The target is an outer membrane protein from Prevotellaceae, though the sequence shown may be only one domain of it. The binder is an 85-residue minibinder. Structures and outcomes alike were computed, with nothing measured in a laboratory, so whether any of these designs really binds is unknown.

Target sequence: MIKKLLMLVLFLAPLTINAQKFAHFDLEATASQLPAYKQAMTELQTLGQQYQKNLDDMQKELQAKYDKYSKEVNEKTPQNIKDRYAQELQQMSDKLEQARQDNAKAFQEAQQQKMQPITQKVLDAVQAVAKEGNYVYIMDVATARANSIFINTAVSEDVTAKVKAKLGI

Starting design: SSRIERIIELLLYYLRRRYRRFKSSGDDDNSISRIFYGIRLRRQIRRLERFLQIFRSNPDGGAGNWYLFYQLDDAFAEVRDILLS

Folding the sequences together gives this model.
């Protein structure tokens, strides 16, 4: 009787040892539903439109200066005057290009500054879900795909709804 | 290389070819329209070279950077205008 009970326990022990839980979630789909995400995207759109308007104004100024000098210059115009006009157009073109580069860098920095705390909030919620549910891994589906990691959805649980619930959305 | 890198490389090939022809045809060096055309060509070459450097360093352009793609579209529109002129 004791030997039969011991054999039964040995039969069940591997099953309890191997009962590990794996999960996945959609980070972008979760983050994009947060009110802070929507506000950040609106602020970034306004900033980008502001930058684009300033660049458009600089381009219009450059074009207007070219149009003016094109009408003033003829075959009788002294070379030193043509050189001065060309130098001004070159300087205005260089200013425009510098502004484009400065705007691109500033936009990237603003995007990172606004999105970093939102991503962290989602990841903190994922950590809480992982601890509560005893998941070994919770994998972001986009990150897995970008790194050639296959997620077997037959055994991996989609916890996107649990993460959203933790965030109150 | 990404598809965007290949498109930029192709456009640079045509812009650089235009610029070489422009420099070799200097029989009207003093016209403002010729000088401004040279300024536009050099500006677009430098601009596309910078985009190529960005996409070679980060093939997806930095995920979520829609402003970079906005500026790339603007650059492509101006290159199209130059090449059709």
């Amino acid at each position: 009787m004791i030997k039969k009970l011991l054999m039964l326990v040995l039969f069940l022990a591997p099953l309890t040892i191997n009962a590990q839980k794996f999960a996945h979630f959609d980070l972008e789909a979760t983050a994009s539903q947060l009110p802070a995400y929507k506000q950040a995207m609106t602020e970034l759109q306004t900033l980008g439109q502001q930058y684009q308007k300033n660049l458009d104004d600089m381009q219009k100024e450059l074009q207007a200066k070219y149009d003016k000098y094109s009408k003033e210059v003829n075959e009788k115009t002294p070379q030193n005057i043509k050189d001065r006009y060309a130098q001004e157009l070159q300087q205005m073109s260089d200013k425009l290009e510098q502004a484009r580069q400065d705007n691109a860098k500033a936009f990237q920095e603003a995007q990172q500054q606004k999105m970093q705390p939102i991503t962290q909030k989602v990841l903190d919620a994922v950590q809480a879900v992982a601890k509560e549910g005893n998941y070994v891994y919770i994998m972001d589906v986009a990150t897995a795909r970008a790194n050639s990691i296959f997620i077997n959805t037959a055994v991996s649980e989609d916890v996107t709804a649990k993460v959203k619930a933790k965030l109150g959305i | 290389s990404s598809r965007i890198e290949r498109i930029i490389e192709l456009l640079l090939y045509y812009l650089r070819r235009r610029y070489r022809r422009f420099k070799s045809s200097g029989d009207d060096d003093n016209s403002i329209s010729r000088i401004f055309y040279g300024i536009r060509l050099r500006r677009q070459i430098r601009r596309l070279e910078r985009f190529l450097q960005i996409f070679r360093s980060n093939p997806d352009g930095g995920a979520g950077n829609w402003y970079l793609f906005y500026q790339l579209d603007d650059a492509f529109a101006e290159v199209r205008d130059i090449l059709l002129s």

The site is almost entirely helical, and the binder meets it mainly with its second and third helices. On helix 2, Ile32, Ile35, Phe36 and Ile39 form a greasy stripe against target residues such as Leu62, Tyr66, Ala86 and Leu89. Further along, the arginines at 42, 43, 46, 47 and 50 face a polar stretch that includes the target's Gln90, Ser93, Asp94 and Glu97, but also its positively charged Arg100. On helix 3, Trp66 and Tyr67 lie against the target's Gln45, Gly48, Tyr51 and Phe107, while Gln71 hydrogen-bonds to Gln52 and Asp74 pairs with Arg100. Each round below changed one or two binder residues in the best design so far, called the template.

The first round tried Y67T, early in helix 3. Tyr67 rested on the target's Gly48, Tyr51 and Phe107. The mutant came out far behind in the prediction, and the template stayed as it was. The model gave no trustworthy pose for Thr67, so its contacts can't be read. Threonine is small and has no ring, which probably leaves that surface poorly covered.

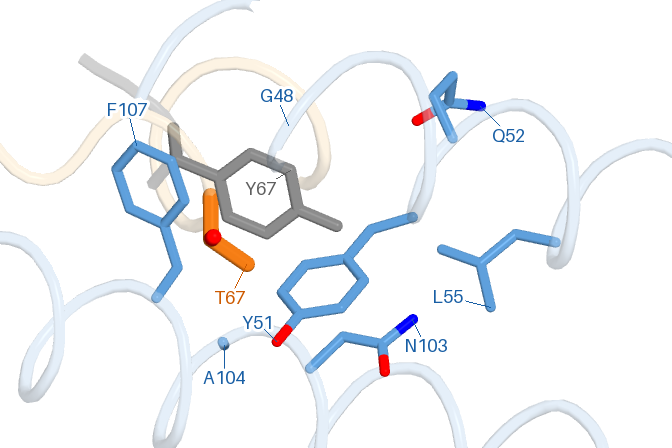
Close-up of Y67T laid onto the earlier design's pose, with the old side chain in gray, the new one in orange and target residues including Gly48, Tyr51 and Phe107 in blue. These views use one predicted model apiece and draw its polar contacts as dashes; the discussion ignores those that don't recur across predictions.

Next came a pair, N65L and Q71W. Asn65, in the loop before helix 3, made only slight contact with the target's Phe107 and Gln111, whereas Gln71 hydrogen-bonded to Gln52. Together the mutations brought a large predicted loss, and the template was kept. Neither new residue could be placed reliably. Tryptophan lacks glutamine's amide, so the bond to Gln52 may have gone, but the round can't say which mutation did the harm.

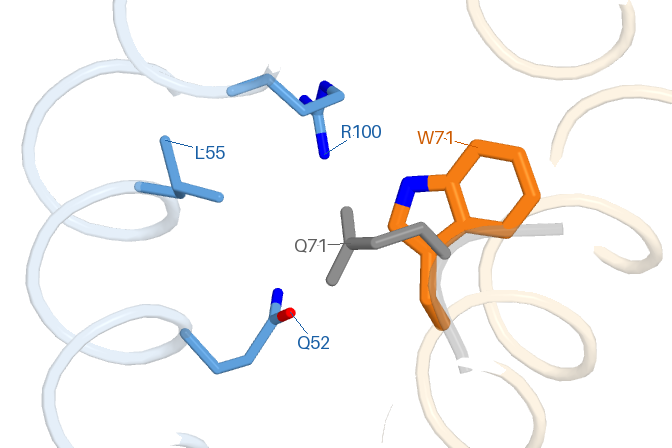
Close-up of Q71W, with the target's Gln52, Leu55 and Arg100.

R43K followed, in the middle of helix 2. Arg43 hydrogen-bonded to the target's Ser93 and sat near Arg100, a residue of the same charge. The lysine version was predicted to bind much more weakly, so the template did not change. No dependable pose came with it. Lysine keeps the positive charge near Arg100, so any repulsion there would remain, but that alone does not explain so large a drop.

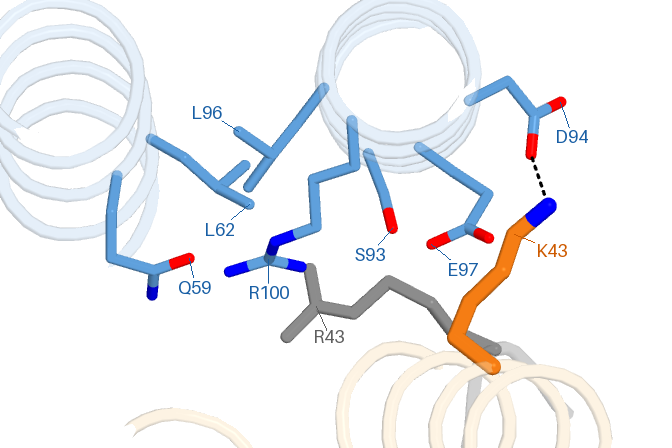
Close-up of R43K, with target residues including Ser93, Glu97 and Arg100.

Another arginine was up next, with R47E. Arg47 lay against the target's Arg100 despite their matching charges. Predicted binding was greatly reduced, and Arg47 stayed in the template. The pose of Glu47 was too uncertain to interpret. Opposite charges might have been expected to help beside Arg100, so the old contacts don't explain this result.

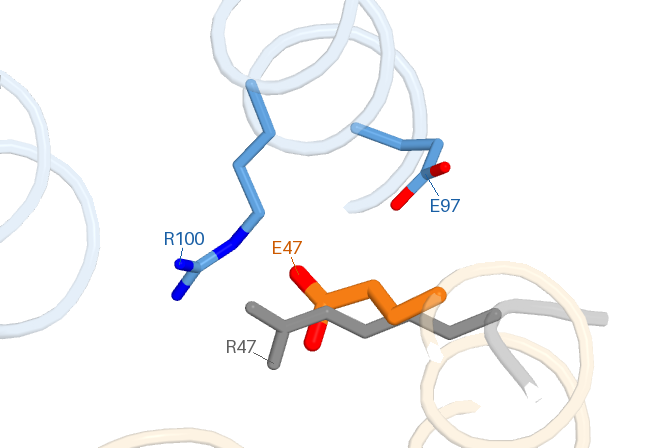
Close-up of R47E, with the target's Glu97 and Arg100.

The loop was revisited with N65F, on its own this time. Asn65 still had only light contact with Phe107 and Gln111 of the target. The mutation was predicted to weaken binding by a wide margin, leaving the template unchanged. Again the model offered no pose to rely on. A bulky, greasy ring is a drastic replacement for a small polar side chain, and the loop may not have room for it.

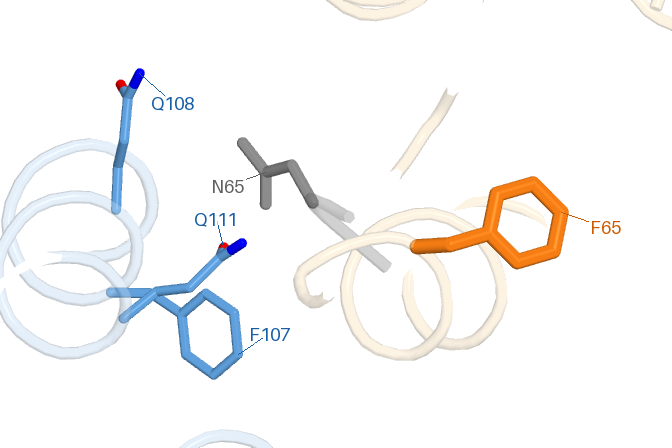
Close-up of N65F, with the target's Phe107, Gln108 and Gln111.

I32V then trimmed a residue near the start of helix 2. Ile32 packed against the target's Tyr66 and Val73. This small change came out far behind in the prediction, and isoleucine stayed. Val32 had no reliable pose. Valine is one carbon shorter, so it may fill the greasy pocket less well, though the size of the loss is surprising.

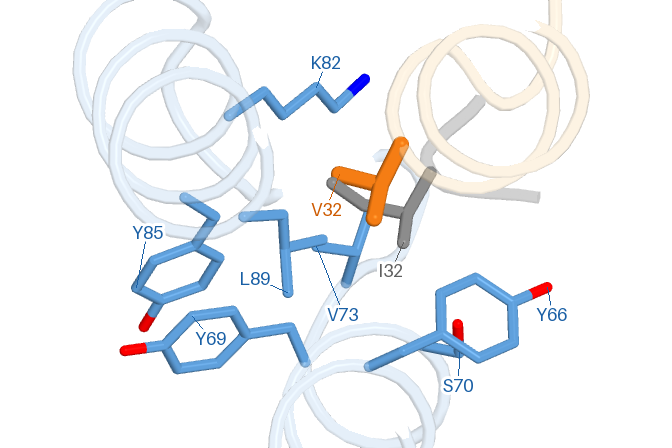
Close-up of I32V, with target residues including Tyr66, Val73 and Leu89.

The loop came up again with G64N. Gly64 made only passing contact with the target's Gln111. This mutant came out ahead in the prediction and became the new template. In the model, the backbone of Asn64 hydrogen-bonds to Gln111. Since the side chain does not make that bond, the benefit may come from asparagine being less flexible than glycine, which could steady the loop.

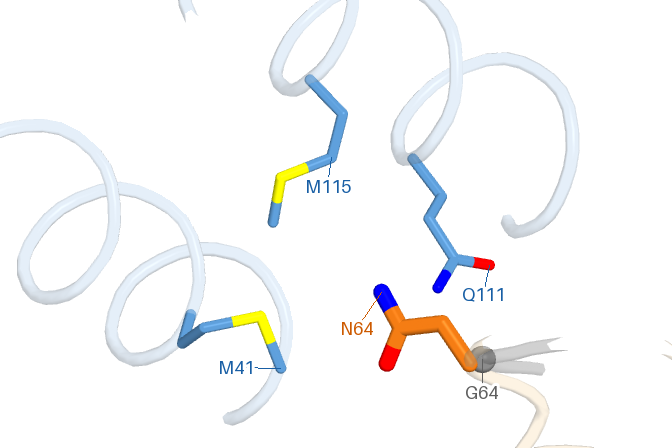
Close-up of G64N, with the target's Met41, Gln111 and Met115.

F51T, near the end of helix 2, altered a residue with no steady contact to the target. Even so, the predicted loss was large, and the template held. Thr51 could not be placed with confidence. Target contacts can't explain the result; perhaps the phenylalanine supports the binder's own fold, where a small polar residue would be a poor substitute.

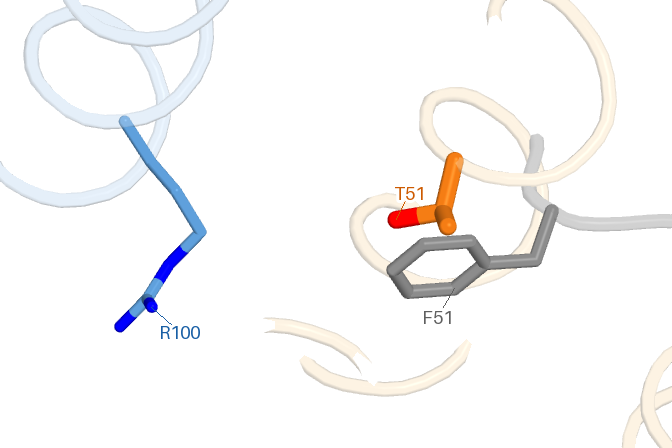
Close-up of F51T, with the target's Arg100.

The next round joined F36M to R50H, both on helix 2. Phe36 packed against the target's Leu62 and Tyr66, while Arg50 formed a salt bridge with Glu97 and rested on Gln101. Predicted binding was essentially unchanged, so the template was retained. Met36 kept both of the phenylalanine's contacts, as a large, greasy side chain plausibly could. His50 still touched Gln101 but no longer paired with Glu97.

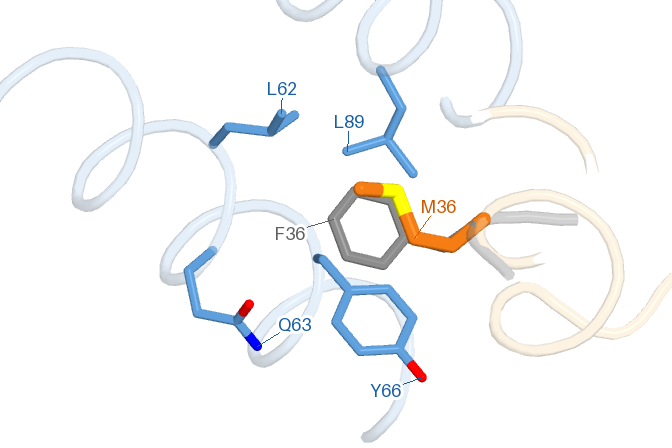
Close-up of F36M, with the target's Leu62, Gln63, Tyr66 and Leu89.

I32L and G62K were then made together. In the current template, Ile32 packed against the target's Tyr66, Tyr69, Ser70 and Val73, and Gly62, in the loop, had no steady contact. The pair was predicted to strengthen binding and was carried forward. Leu32 kept the two tyrosines but exchanged Ser70 and Val73 for Ala86 and Leu89, a greasier set of neighbors that may suit it. Lys62 still touched nothing steadily. Phe36 gained Leu89 and Asn65 gained Phe107, while the backbone bond from Asn64 to Gln111 disappeared. The two mutations were not separated, so neither can claim the gain.

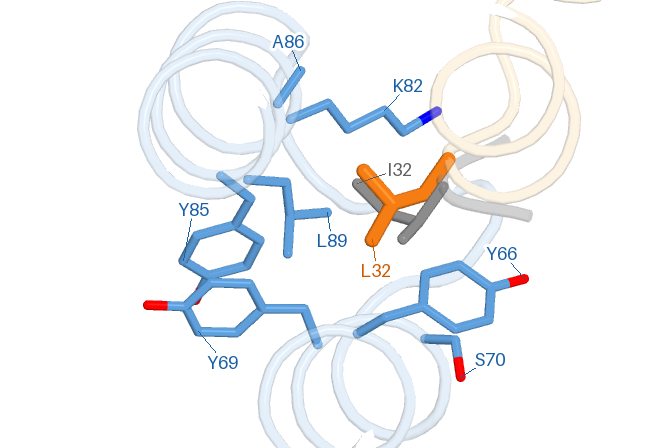
Close-up of I32L, with target residues including Tyr66, Tyr69, Ala86 and Leu89.

Another double change, F36D with Y67F, touched both helices. Phe36 now packed against the target's Leu62, Tyr66 and Leu89, and Tyr67 against Gly48, Tyr51 and Phe107. The pair was predicted to bind far more weakly, and the template survived intact. Neither residue had a believable pose. A charged aspartate is a poor match for such greasy surroundings, but the loss of tyrosine's hydroxyl could also have contributed.

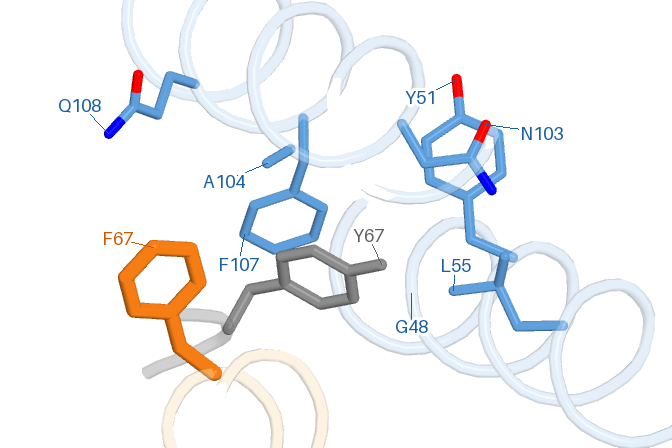
Close-up of Y67F, with target residues including Gly48, Tyr51, Asn103 and Phe107.

L32F and R47Y came next. Leu32 sat among the target's Tyr66, Tyr69, Ala86 and Leu89, and Arg47 lay along Arg100. Together they produced a large predicted loss, so both original residues remained. The model settled on no clear pose for either replacement. Phenylalanine may be too bulky for the space leucine fills, but the change at 47 makes that impossible to isolate.

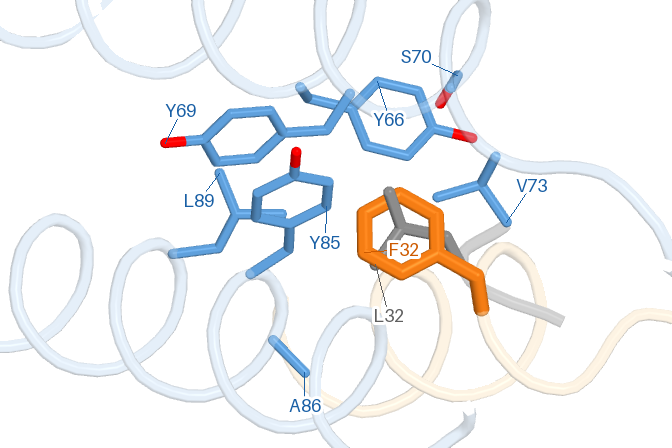
Close-up of L32F, with target residues including Tyr66, Tyr69, Ala86 and Leu89.

W66F swapped one aromatic residue for another at the start of helix 3. Trp66 packed against the target's Gln45, Gly48 and Phe107. Predicted binding stayed about level, and the template kept its tryptophan. Phe66 held on to Gln45 and Phe107, gave up Gly48, and reached Met41 and Leu44 instead. A greasy aromatic ring seems to be enough here, even a smaller one.

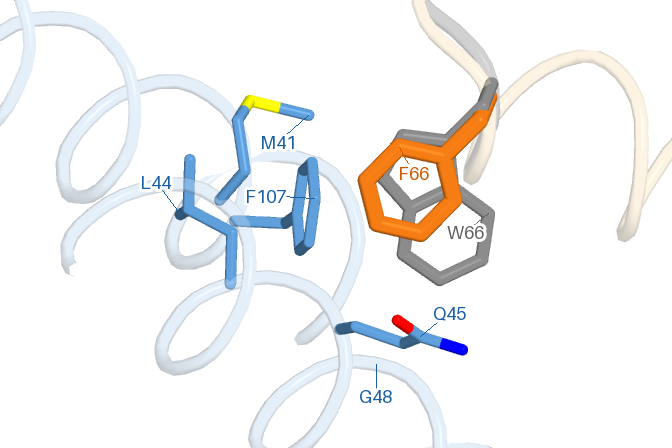
Close-up of W66F, with the target's Met41, Leu44, Gln45, Gly48 and Phe107.

F36L was paired with R50T. Phe36 packed against Leu62, Tyr66 and Leu89 of the target; Arg50 now rested on Gln101, without its earlier salt bridge. The double mutant came out far behind in the prediction and was not adopted. Its poses were too doubtful to read. Both replacements are smaller, so lost packing is a reasonable guess, but the round doesn't show at which position.

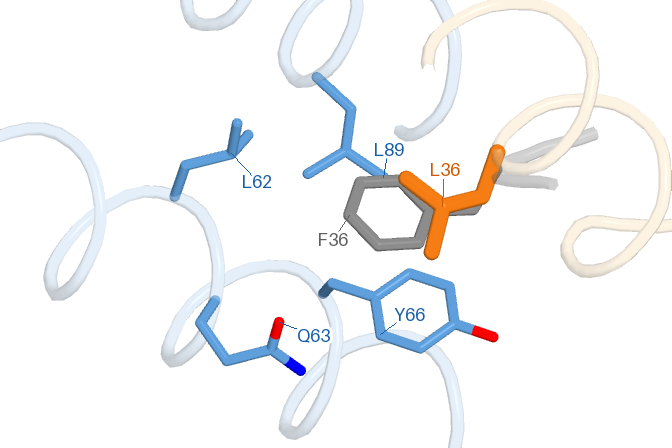
Close-up of F36L, with the target's Leu62, Gln63, Tyr66 and Leu89.

R50Y then tested position 50 by itself, where Arg50 was packing against Gln101. The prediction put it roughly even with the template, which was left alone. Tyr50 kept Gln101 and added Ala104, while nearby Arg43 lost its salt bridge with the target's Glu97. Tyrosine's broad ring may make up in packing for what is lost in charge.

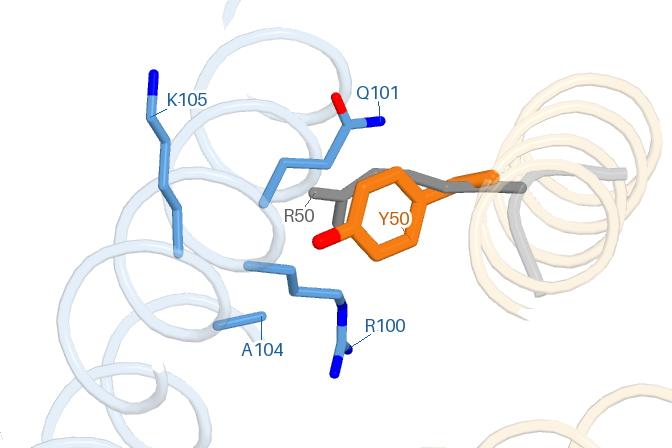
Close-up of R50Y, with the target's Arg100, Gln101, Ala104 and Lys105.

The last round returned to position 43 with R43S. Arg43 hydrogen-bonded to the target's Ser93 and formed a salt bridge with Glu97. Serine was predicted to bind more tightly and entered the template. Ser43 itself has only faint contact with Ser93, Glu97 and Arg100. Arg50, however, now packs against Glu97, and Tyr67 reaches Asn103, although the binder's Glu78 lost its salt bridge with Arg100. Removing a positive charge near Arg100 may have eased repulsion, something lysine could not do.

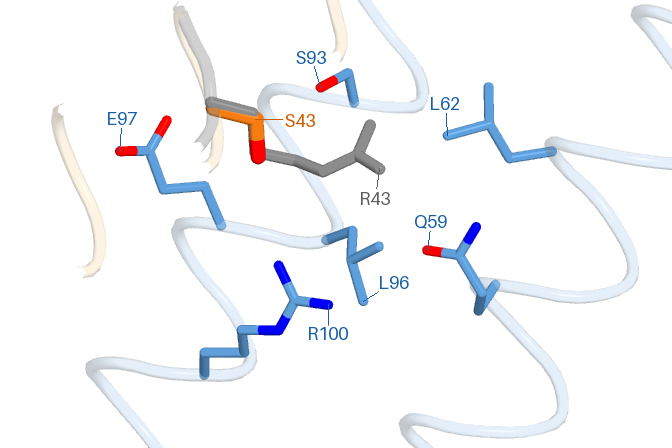
Close-up of R43S, with target residues including Ser93, Glu97 and Arg100.

That last template is the best design overall, with a large predicted gain over the starting point. It carries I32L, R43S, G62K and G64N.

Final design: SSRIERIIELLLYYLRRRYRRFKSSGDDDNSLSRIFYGIRLRSQIRRLERFLQIFRSNPDGKANNWYLFYQLDDAFAEVRDILLS

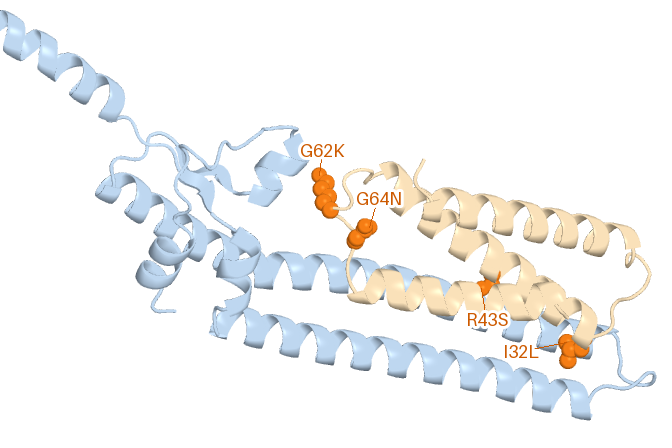
The whole final complex, with the target in pale blue, the binder in pale orange and the side chains that differ from the start as orange spheres.

What does this target want from a binder? The predictions favor a greasy stripe on helix 2 against Leu62, Tyr66, Ala86 and Leu89. Leucine at 32 is the favored choice, though it arrived with G62K; valine fell well short, and so did phenylalanine in a double change. Position 36 suits phenylalanine, with methionine apparently tolerated. Aspartate and leucine there appeared only in losing pairs, so doubt remains about each.

The polar stretch calls for more care with charge. In the final model Arg42 bonds to Gln90, and Arg46 and Arg50 pair with Asp94 and Glu97; 42 and 46 were never varied. A small serine is favored at 43, near Arg100, yet Arg47 is best kept, since glutamate there was costly. Position 50 accepts tyrosine at little predicted cost.

On helix 3, an aromatic residue belongs at 66, and tyrosine is the safest choice at 67. Keeping Gln71 preserves its bond to Gln52, although its only replacement was tested alongside another change. In the loop, asparagine is favored at both 64 and 65, and a bulky phenylalanine at 65 is best avoided. Phe51 deserves protection too: a residue that never steadily touches the target can still matter to the prediction.